# A Nanobody Against Shikimate Kinase

The target is shikimate kinase from Eubacteriales: MNIILVGFSGAGKTTVGREISKLANMGFIDTDTLIERRSGLIIQDIFKYYGQRYFRYVEKEIINELRFTKNKVISTGGGAFISKNNIENLKATGVVFFLNASMDTILREGTPANRPLLVNEDRIMIEKLYNSRMPFYKKADYELYIDNKTPYTIAKEIINIFCSYRKNYGNIKESF
The binder is a nanobody, numbered sequentially along the chain, and its starting sequence is: EVQLVESGGGLVQAGGSLRLSCVASGIDVDDNALAWYRQPPGNERDWVATILGDDTDYADSVKGRFTVSRDNAKNTLYLQMNSLEPEDTATYYCWDLYNDIWGQGTLVTVSS

Modelled complex:
Amino acid sequence: MNIILVGFSGAGKTTVGREISKLANMGFIDTDTLIERRSGLIIQDIFKYYGQRYFRYVEKEIINELRFTKNKVISTGGGAFISKNNIENLKATGVVFFLNASMDTILREGTPANRPLLVNEDRIMIEKLYNSRMPFYKKADYELYIDNKTPYTIAKEIINIFCSYRKNYGNIKESF
Amino acid sequence: EVQLVESGGGLVQAGGSLRLSCVASGIDVDDNALAWYRQPPGNERDWVATILGDDTDYADSVKGRFTVSRDNAKNTLYLQMNSLEPEDTATYYCWDLYNDIWGQGTLVTVSS
Repeated sequence: MNIILVGFSGAGKTTVGREISKLANMGFIDTDTLIERRSGLIIQDIFKYYGQRYFRYVEKEIINELRFTKNKVISTGGGAFISKNNIENLKATGVVFFLNASMDTILREGTPANRPLLVNEDRIMIEKLYNSRMPFYKKADYELYIDNKTPYTIAKEIINIFCSYRKNYGNIKESF
Repeated sequence: EVQLVESGGGLVQAGGSLRLSCVASGIDVDDNALAWYRQPPGNERDWVATILGDDTDYADSVKGRFTVSRDNAKNTLYLQMNSLEPEDTATYYCWDLYNDIWGQGTLVTVSS
């Protein structure tokens, strides 16, 4: 059984996932890293040279393959939970946690904050995407509000929920 | 490559109907979360409707008048607009939320 992290880009999924891996002695998987390894290119160059269709194809293949993994914490890309098939495959792979970060947290964490908002239009468009994807992230098994929490605190909360879930699920199966 | 092309816009009298089409390439309209947005003249793009599989959701201002649907065989998303009002005048865009790709839009003008 796996821990699956979903949420908008900049929500800290990779950082929290690494903390969980350390604290719970679970293997760590980052789907974007696997896409880069399979392609031999960084994400930016994959989009530039192969396009979005290829990126999403590889992403779907990787997510389907994760069904054969166990005892992993899996950090997913910001778009991964926005496909019907990906939602189904990730939910079949483990317990899905939505890391709910506010727009302010995402903008602060996503880039060095040397300059607040370069262009109002960029913020407006990021906010539209954030709001439009939000209902799909809420299809996760659990939602955690992460604002003003450290990655360590968030990781401990997730581990506590996950251990409680396994205890209840294991007890139900053992009873039958 | 991923591409979305809207069509079906035009001039229509208040109370009339139009059906907009969004033809998709490089994606599966049945799998991706897709949306319709509209931009009234001089304003921001406003959400109209969202579809994922059989799940649909609508802005309050269009509930009961607008219906989103798709034709998987044609890989096309539709917006059926009924009982049109002058306030529905806008450029209508389809948006693939999975790829974060917009179409170029189709203009709808509703005259009183």
Every structure and every verdict on binding below is computed, not measured in a laboratory.

1. Replacing aspartate 30 with glutamate, aspartate 31 with glutamate and tyrosine 98 with aspartate is predicted to weaken binding greatly, so the starting design remains the parent. In the parent, the binder's CDR1 residues Asp30 and Asp31 form salt bridges with the target's Lys84 and Lys60. Tyr98, in CDR3, packs against Arg56, Lys60, Gly79, Ile82 and Ser83 and hydrogen-bonds to Glu59 and Asn86. The variant yields no reliable picture of the interface, so its contacts cannot be compared. One possible reason is that Asp98 brings negative charge close to Glu59, but the three replacements are not separated.

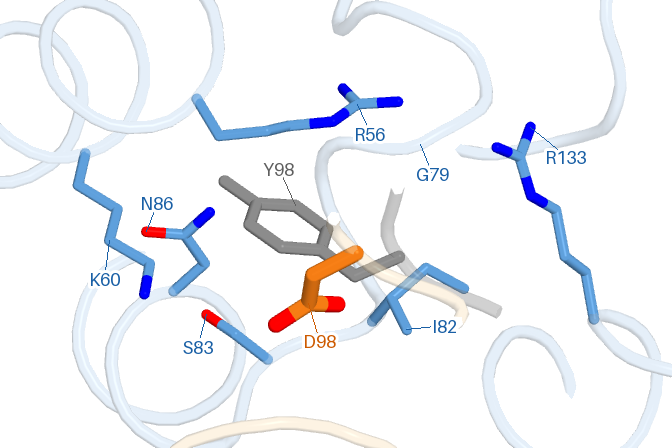
Tyrosine 98 to aspartate, with the old side chain in gray, the new one in orange and target residues, including Arg56, Lys60, Ile82 and Asn86, in blue. The close-ups each come from a single predicted structure, whose polar contacts are dashed; the text follows the consensus of the predictions, so the two can differ.

2. From what the model says, asparagine 99 to aspartate together with aspartate 100 to asparagine likely enhances binding, and this design becomes the parent. Both residues lie in CDR3. Asn99 hydrogen-bonds to the target's Arg56; Asp99 forms a salt bridge with it, packs on Gln52 and adds a backbone hydrogen bond to Gln52. Residue 100 packs on Leu129 before and after. Ile101 of the binder gives up its packing on Gln52. The opposite charges of Asp99 and Arg56 plausibly help, though the two replacements are tested only as a pair.

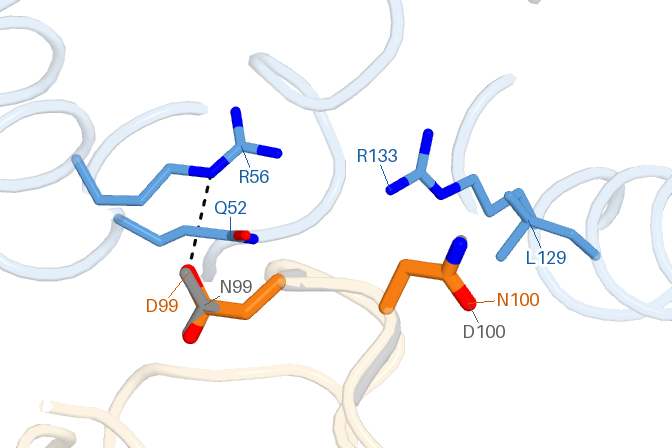
Asparagine 99 to aspartate and aspartate 100 to asparagine, beside target residues Gln52, Arg56, Leu129 and Arg133.

3. For the alanine 33 to glycine variant, we'd expect binding to be stronger than the parent's, and glycine is carried forward. This CDR1 residue shares a backbone-to-backbone hydrogen bond with the target's Ile82, which survives the change. The methyl group's packing on Ile82 and Phe136 disappears. Elsewhere, the binder's Asp31 now packs on Ser83 and Ile101 on Gln52. A smaller residue may let the surrounding surfaces settle more closely, which would explain a gain despite the lost local contact.

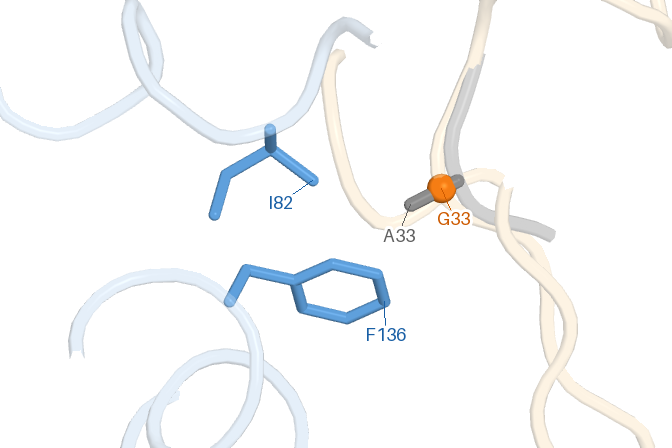
Alanine 33 to glycine, next to target residues Ile82 and Phe136.

4. Assuming the binder acquires leucine 97 to tyrosine, tyrosine 98 to aspartate and asparagine 100 to aspartate, the complex with the target is predicted to be far less stable, and the parent stands. In that parent, Leu97 packs on the target's Ser132 and Phe136, while Tyr98 reaches Glu59 and Asn86. Asn100 packs on Leu129 and hydrogen-bonds to Glu121 and the backbone of Leu117. No trustworthy arrangement is predicted for the variant. Both new aspartates would place negative charge near target glutamates, a plausible source of repulsion, but no single replacement can be blamed.

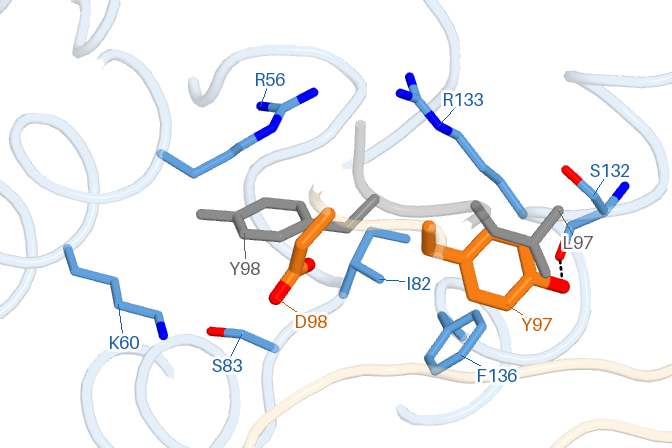
Leucine 97 to tyrosine and tyrosine 98 to aspartate, with target residues including Arg56, Ile82, Ser132 and Phe136.

5. Due to glycine 33 to leucine, the interaction is predicted to be severely undermined, and glycine stays in the parent. Leu33 keeps the backbone-to-backbone hydrogen bond with the target's Ile82 and adds packing on Ile82 and Phe136. Its neighbors in the binder pay for this: Asp31 loses packing on Ser83, Leu52 on Lys139 and Leu97 on Phe136. The likely reason is size, with the larger side chain crowding a place where the parent has none.

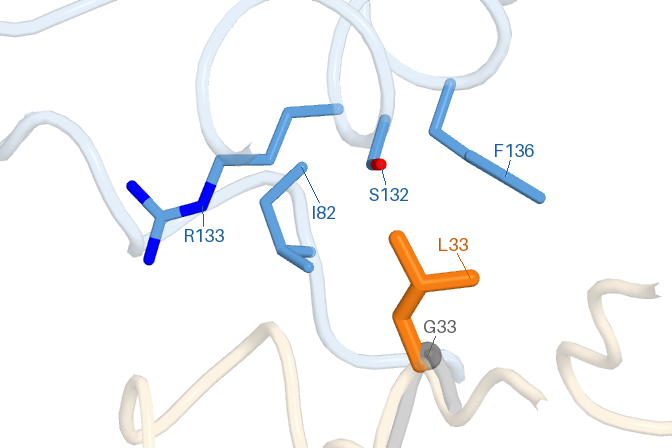
Glycine 33 to leucine, near target residues Ile82, Ser132, Arg133 and Phe136.

6. Tyrosine 98 to tryptophan is predicted to weaken binding greatly, and the parent is unchanged. Trp98 retains much of the CDR3 contact: backbone hydrogen bonds to the target's Arg56 and Arg133, a side-chain hydrogen bond to Glu59, and packing on Arg56, Lys60, Gly79, Ile82 and Ser83. It also gains a hydrogen bond to the backbone of Gly79. It loses the one to Asn86, and the binder's Asp30 loses its salt bridge with Lys84. Tryptophan's extra bulk may fit poorly, but these contacts only partly account for so large a fall.

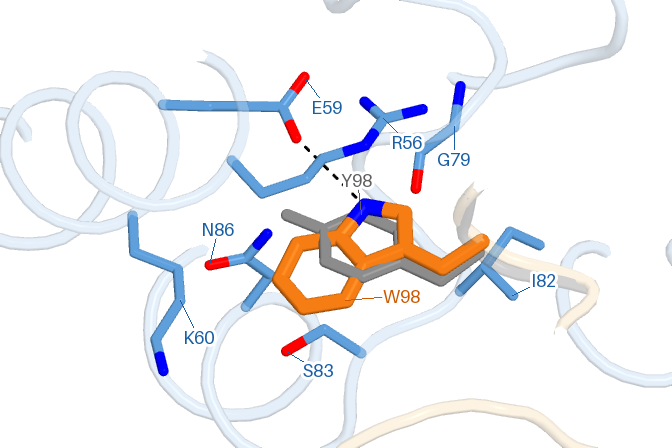
Tyrosine 98 to tryptophan, among target residues including Arg56, Glu59, Gly79 and Asn86.

7. From what the model says, glycine 26 to histidine with isoleucine 51 to proline likely diminishes binding by a wide margin, and the parent is kept. His26, in CDR1, packs on and hydrogen-bonds to the target's Arg53, where Gly26 makes only slight contact. Residue 51, in CDR2, grazes Phe136 in either form. Meanwhile the binder's Asp31 loses its backbone pairing with Lys84 and its hydrogen bonds to Asn85. The loss of these polar contacts may outweigh the gain at Arg53, although the pair leaves each replacement's share unknown.

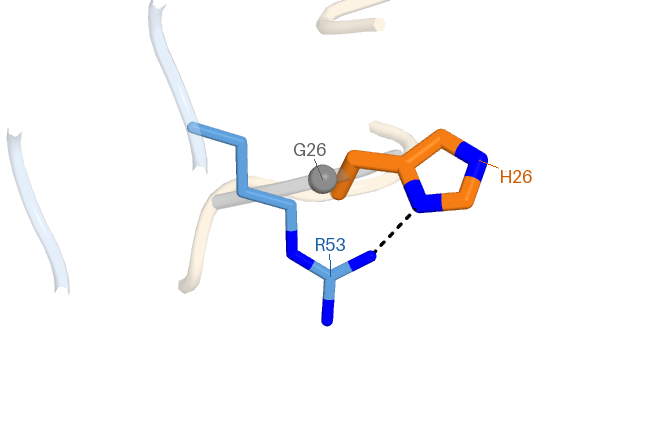
Glycine 26 to histidine, facing target residue Arg53.

8. For the variant with aspartate 31 to tyrosine and glycine 33 to aspartate, we'd expect binding to be much weaker than the parent's, which therefore remains. The parent's Asp31 forms a salt bridge with the target's Lys60 and hydrogen-bonds to Ser83, Asn85 and the backbones of Lys84 and Asn85. Gly33 pairs with Ile82 through its backbone. The model settles on no dependable interface for the variant. Tyrosine carries no negative charge to offer Lys60, which may contribute, but the two replacements are not told apart here.

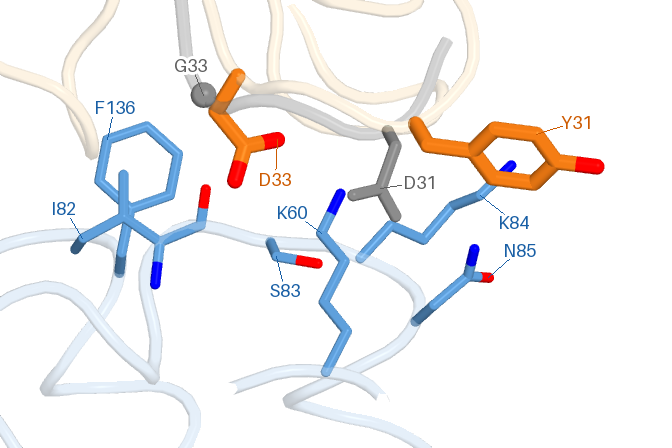
Aspartate 31 to tyrosine and glycine 33 to aspartate, laid onto the earlier design's pose near target residues including Lys60, Ile82, Lys84 and Asn85.

9. Assuming the binder acquires aspartate 31 to threonine, leucine 97 to histidine and asparagine 100 to arginine, the complex with the target is predicted to be far less stable, and the parent holds its place. These positions engage separate patches of the target: Asp31 meets Lys60 and Asn85, Leu97 meets Ser132 and Phe136, and Asn100 meets Leu129 and Glu121. The variant's own contacts cannot be read with confidence. Threonine is uncharged and cannot replace the salt bridge to Lys60, a likely handicap, but the three effects remain entangled.

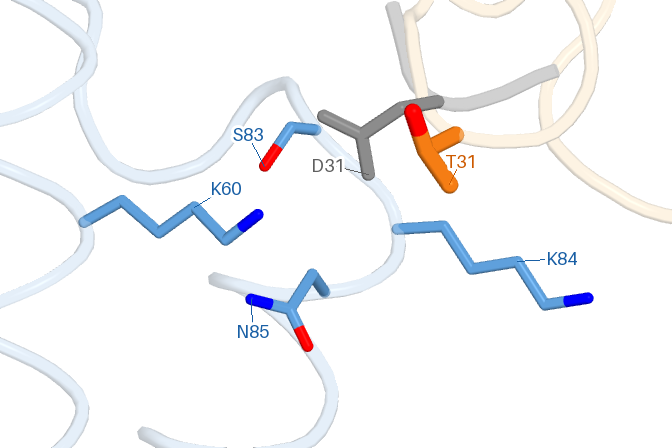
Aspartate 31 to threonine, beside target residues Lys60, Ser83, Lys84 and Asn85.

10. Due to tyrosine 98 to isoleucine, the interaction is predicted to be essentially undisturbed; with no clear gain, the parent keeps its tyrosine. Ile98 preserves the backbone hydrogen bonds to the target's Arg56 and Arg133 and the packing on Arg56, Ile82 and Ser83. It gives up the side-chain hydrogen bonds to Glu59 and Asn86, along with packing on Lys60, Gly79 and Ala80. Isoleucine's nonpolar side chain suits Ile82, which may help offset those losses.

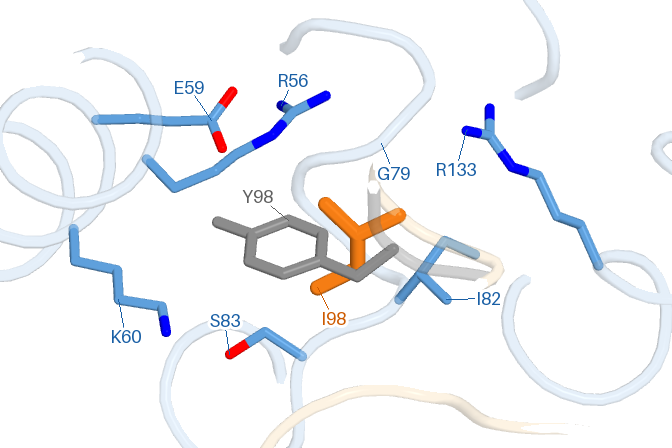
Tyrosine 98 to isoleucine, near target residues including Arg56, Glu59, Ile82 and Arg133.

11. Aspartate 31 to tyrosine, now made alone, is predicted to weaken binding greatly, and the parent keeps its aspartate. Tyr31 retains the backbone-to-backbone hydrogen bond with the target's Lys84 and packs on that residue. It loses the salt bridge to Lys60, the side-chain hydrogen bonds to Ser83, Asn85 and the backbones of Lys84 and Asn85, and the packing on Ser83 and Asn85. The simplest inference is that an aromatic ring cannot replace a compact negative charge here.

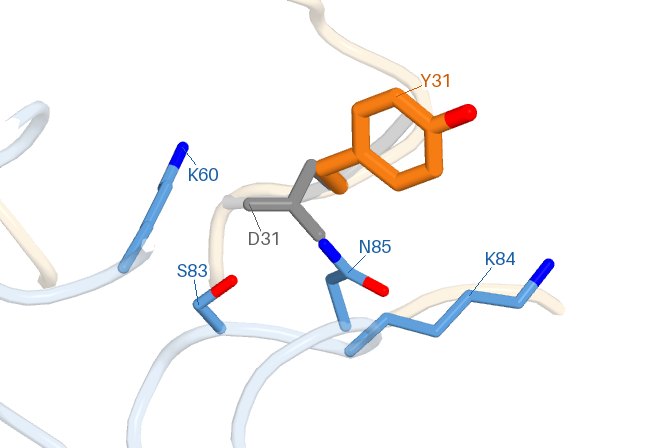
Aspartate 31 to tyrosine, with target residues Lys60, Ser83, Lys84 and Asn85.

12. From what the model says, aspartate 31 to arginine, asparagine 32 to leucine and leucine 52 to asparagine together likely diminish binding by a wide margin, and the parent is retained. Asn32 only skims the target's Lys60 and Ile82 in the parent, whereas Leu52, in CDR2, packs on Lys84, Phe136 and Lys139. The variant's interface is left unresolved. Arg31 would set positive charge near Lys60 and Lys84, where repulsion is likely, but the replacements of Asn32 and Leu52 could also matter.

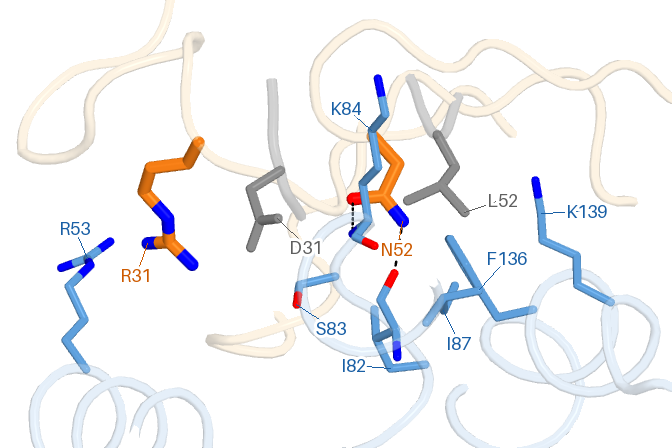
Aspartate 31 to arginine and leucine 52 to asparagine, near target residues including Lys84, Phe136 and Lys139.

13. For the variant with aspartate 30 to asparagine, glycine 33 to serine and leucine 97 to histidine, we'd expect binding to be much weaker than the parent's, so the parent goes forward again. In it, Asp30 forms a salt bridge with the target's Lys84, Gly33 pairs with the backbone of Ile82, and Leu97 packs on Ser132 and Phe136. The variant's binding arrangement is too uncertain to interpret. Histidine is more polar than leucine and may suit Phe136 less well, but this combination cannot show which replacement matters most.

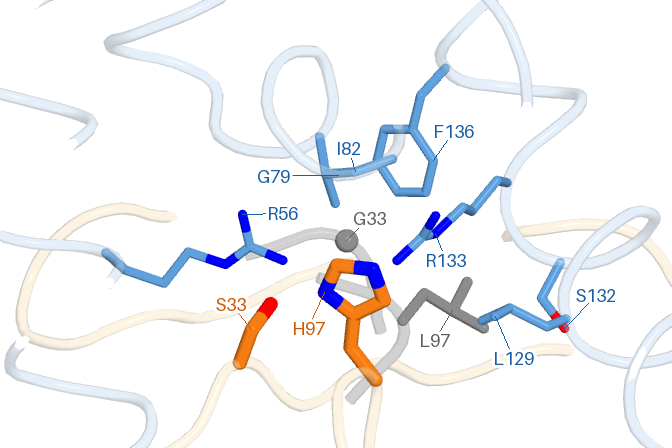
Glycine 33 to serine and leucine 97 to histidine, among target residues including Ile82, Ser132, Arg133 and Phe136.

14. Assuming the binder acquires leucine 97 to histidine alone, the complex with the target is predicted to be far less stable, and leucine remains in the parent. His97 packs on the target's Ile82, Ser132, Arg133 and Phe136 and hydrogen-bonds to Ser132, but the backbone hydrogen bond to Arg133 is lost. So are the binder's hydrogen bonds from Tyr37 to Ser132 and from the backbone of Arg45 to Lys128. Histidine's greater polarity may be a poor match for this partly nonpolar patch; the richer local packing does not explain the fall.

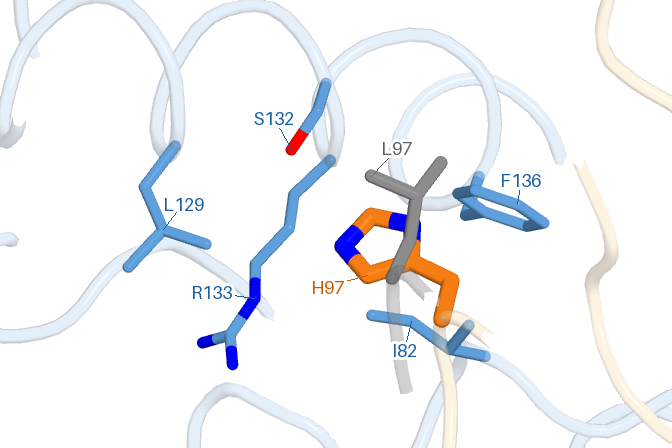
Leucine 97 to histidine, beside target residues Ile82, Leu129, Ser132, Arg133 and Phe136.

15. Due to isoleucine 51 to proline, glycine 53 to proline and tyrosine 98 to glutamine, the interaction is predicted to be reinforced, and this design becomes the parent. Pro51 still only brushes the target's Phe136, while Pro53 packs on Lys84. Gln98 keeps the backbone hydrogen bonds to Arg56 and Arg133 and gains a side-chain one to the backbone of Gly79, but loses those to Glu59 and Asn86. The binder's Asp30 also loses its salt bridge with Lys84. Proline's added nonpolar surface at position 53 may help, though the three contributions cannot be separated.

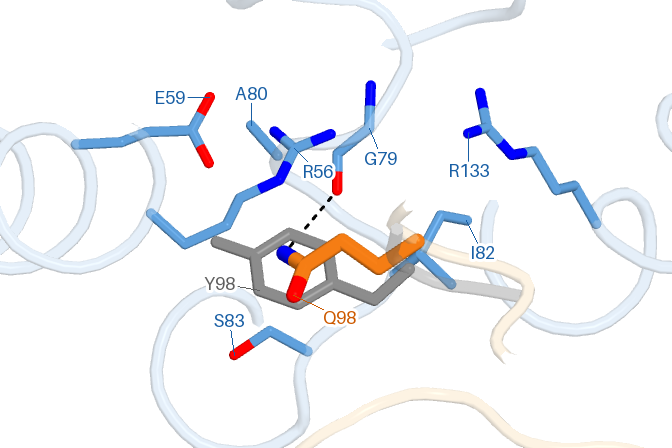
Tyrosine 98 to glutamine, near target residues including Arg56, Glu59, Gly79 and Ile82.

This last parent is the best design overall, predicted to bind far better than the starting one: EVQLVESGGGLVQAGGSLRLSCVASGIDVDDNGLAWYRQPPGNERDWVATPLPDDTDYADSVKGRFTVSRDNAKNTLYLQMNSLEPEDTATYYCWDLQDNIWGQGTLVTVSS

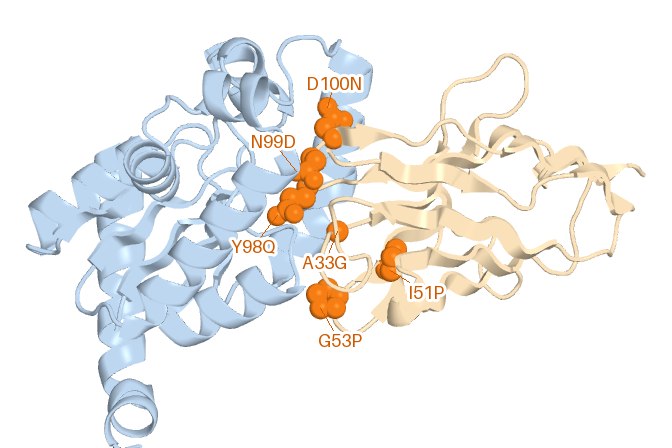
The whole complex, with the target in pale blue, the binder in pale orange and the side chains that differ from the start shown as orange spheres.

What this target wants, as far as the predictions go, is a binder that matches its charges and keeps its bulk in the right places. Position 31 favors aspartate, which answers Lys60 and bonds around Ser83 to Asn85; tyrosine alone fails there, and designs carrying glutamate, threonine or arginine fail in company with other changes. Position 33 favors glycine: alanine is weaker and leucine much weaker. Position 97 favors leucine against Ser132 and Phe136, and histidine alone is costly.

Position 98 is more forgiving. Its backbone bonds to Arg56 and Arg133 persist with tyrosine, isoleucine or glutamine. Isoleucine matches tyrosine, and glutamine appears in the best design, though only alongside two prolines. Tryptophan is best avoided, and aspartate is suspect, having appeared only in failed combinations. Aspartate 99 facing Arg56 and asparagine 100 near Glu121 are favored as a pair.

In CDR2, leucine 52 offers useful nonpolar contact, and prolines at 51 and 53 are favored together with glutamine 98; proline 51 also appears in a failed pair, so its own value is open. The salt bridge from Asp30 to Lys84 seems dispensable, since the best design lacks it. More broadly, added contacts do not guarantee a gain: leucine 33 and histidine 97 both pack on more of the target nearby, yet both are predicted to bind much less well.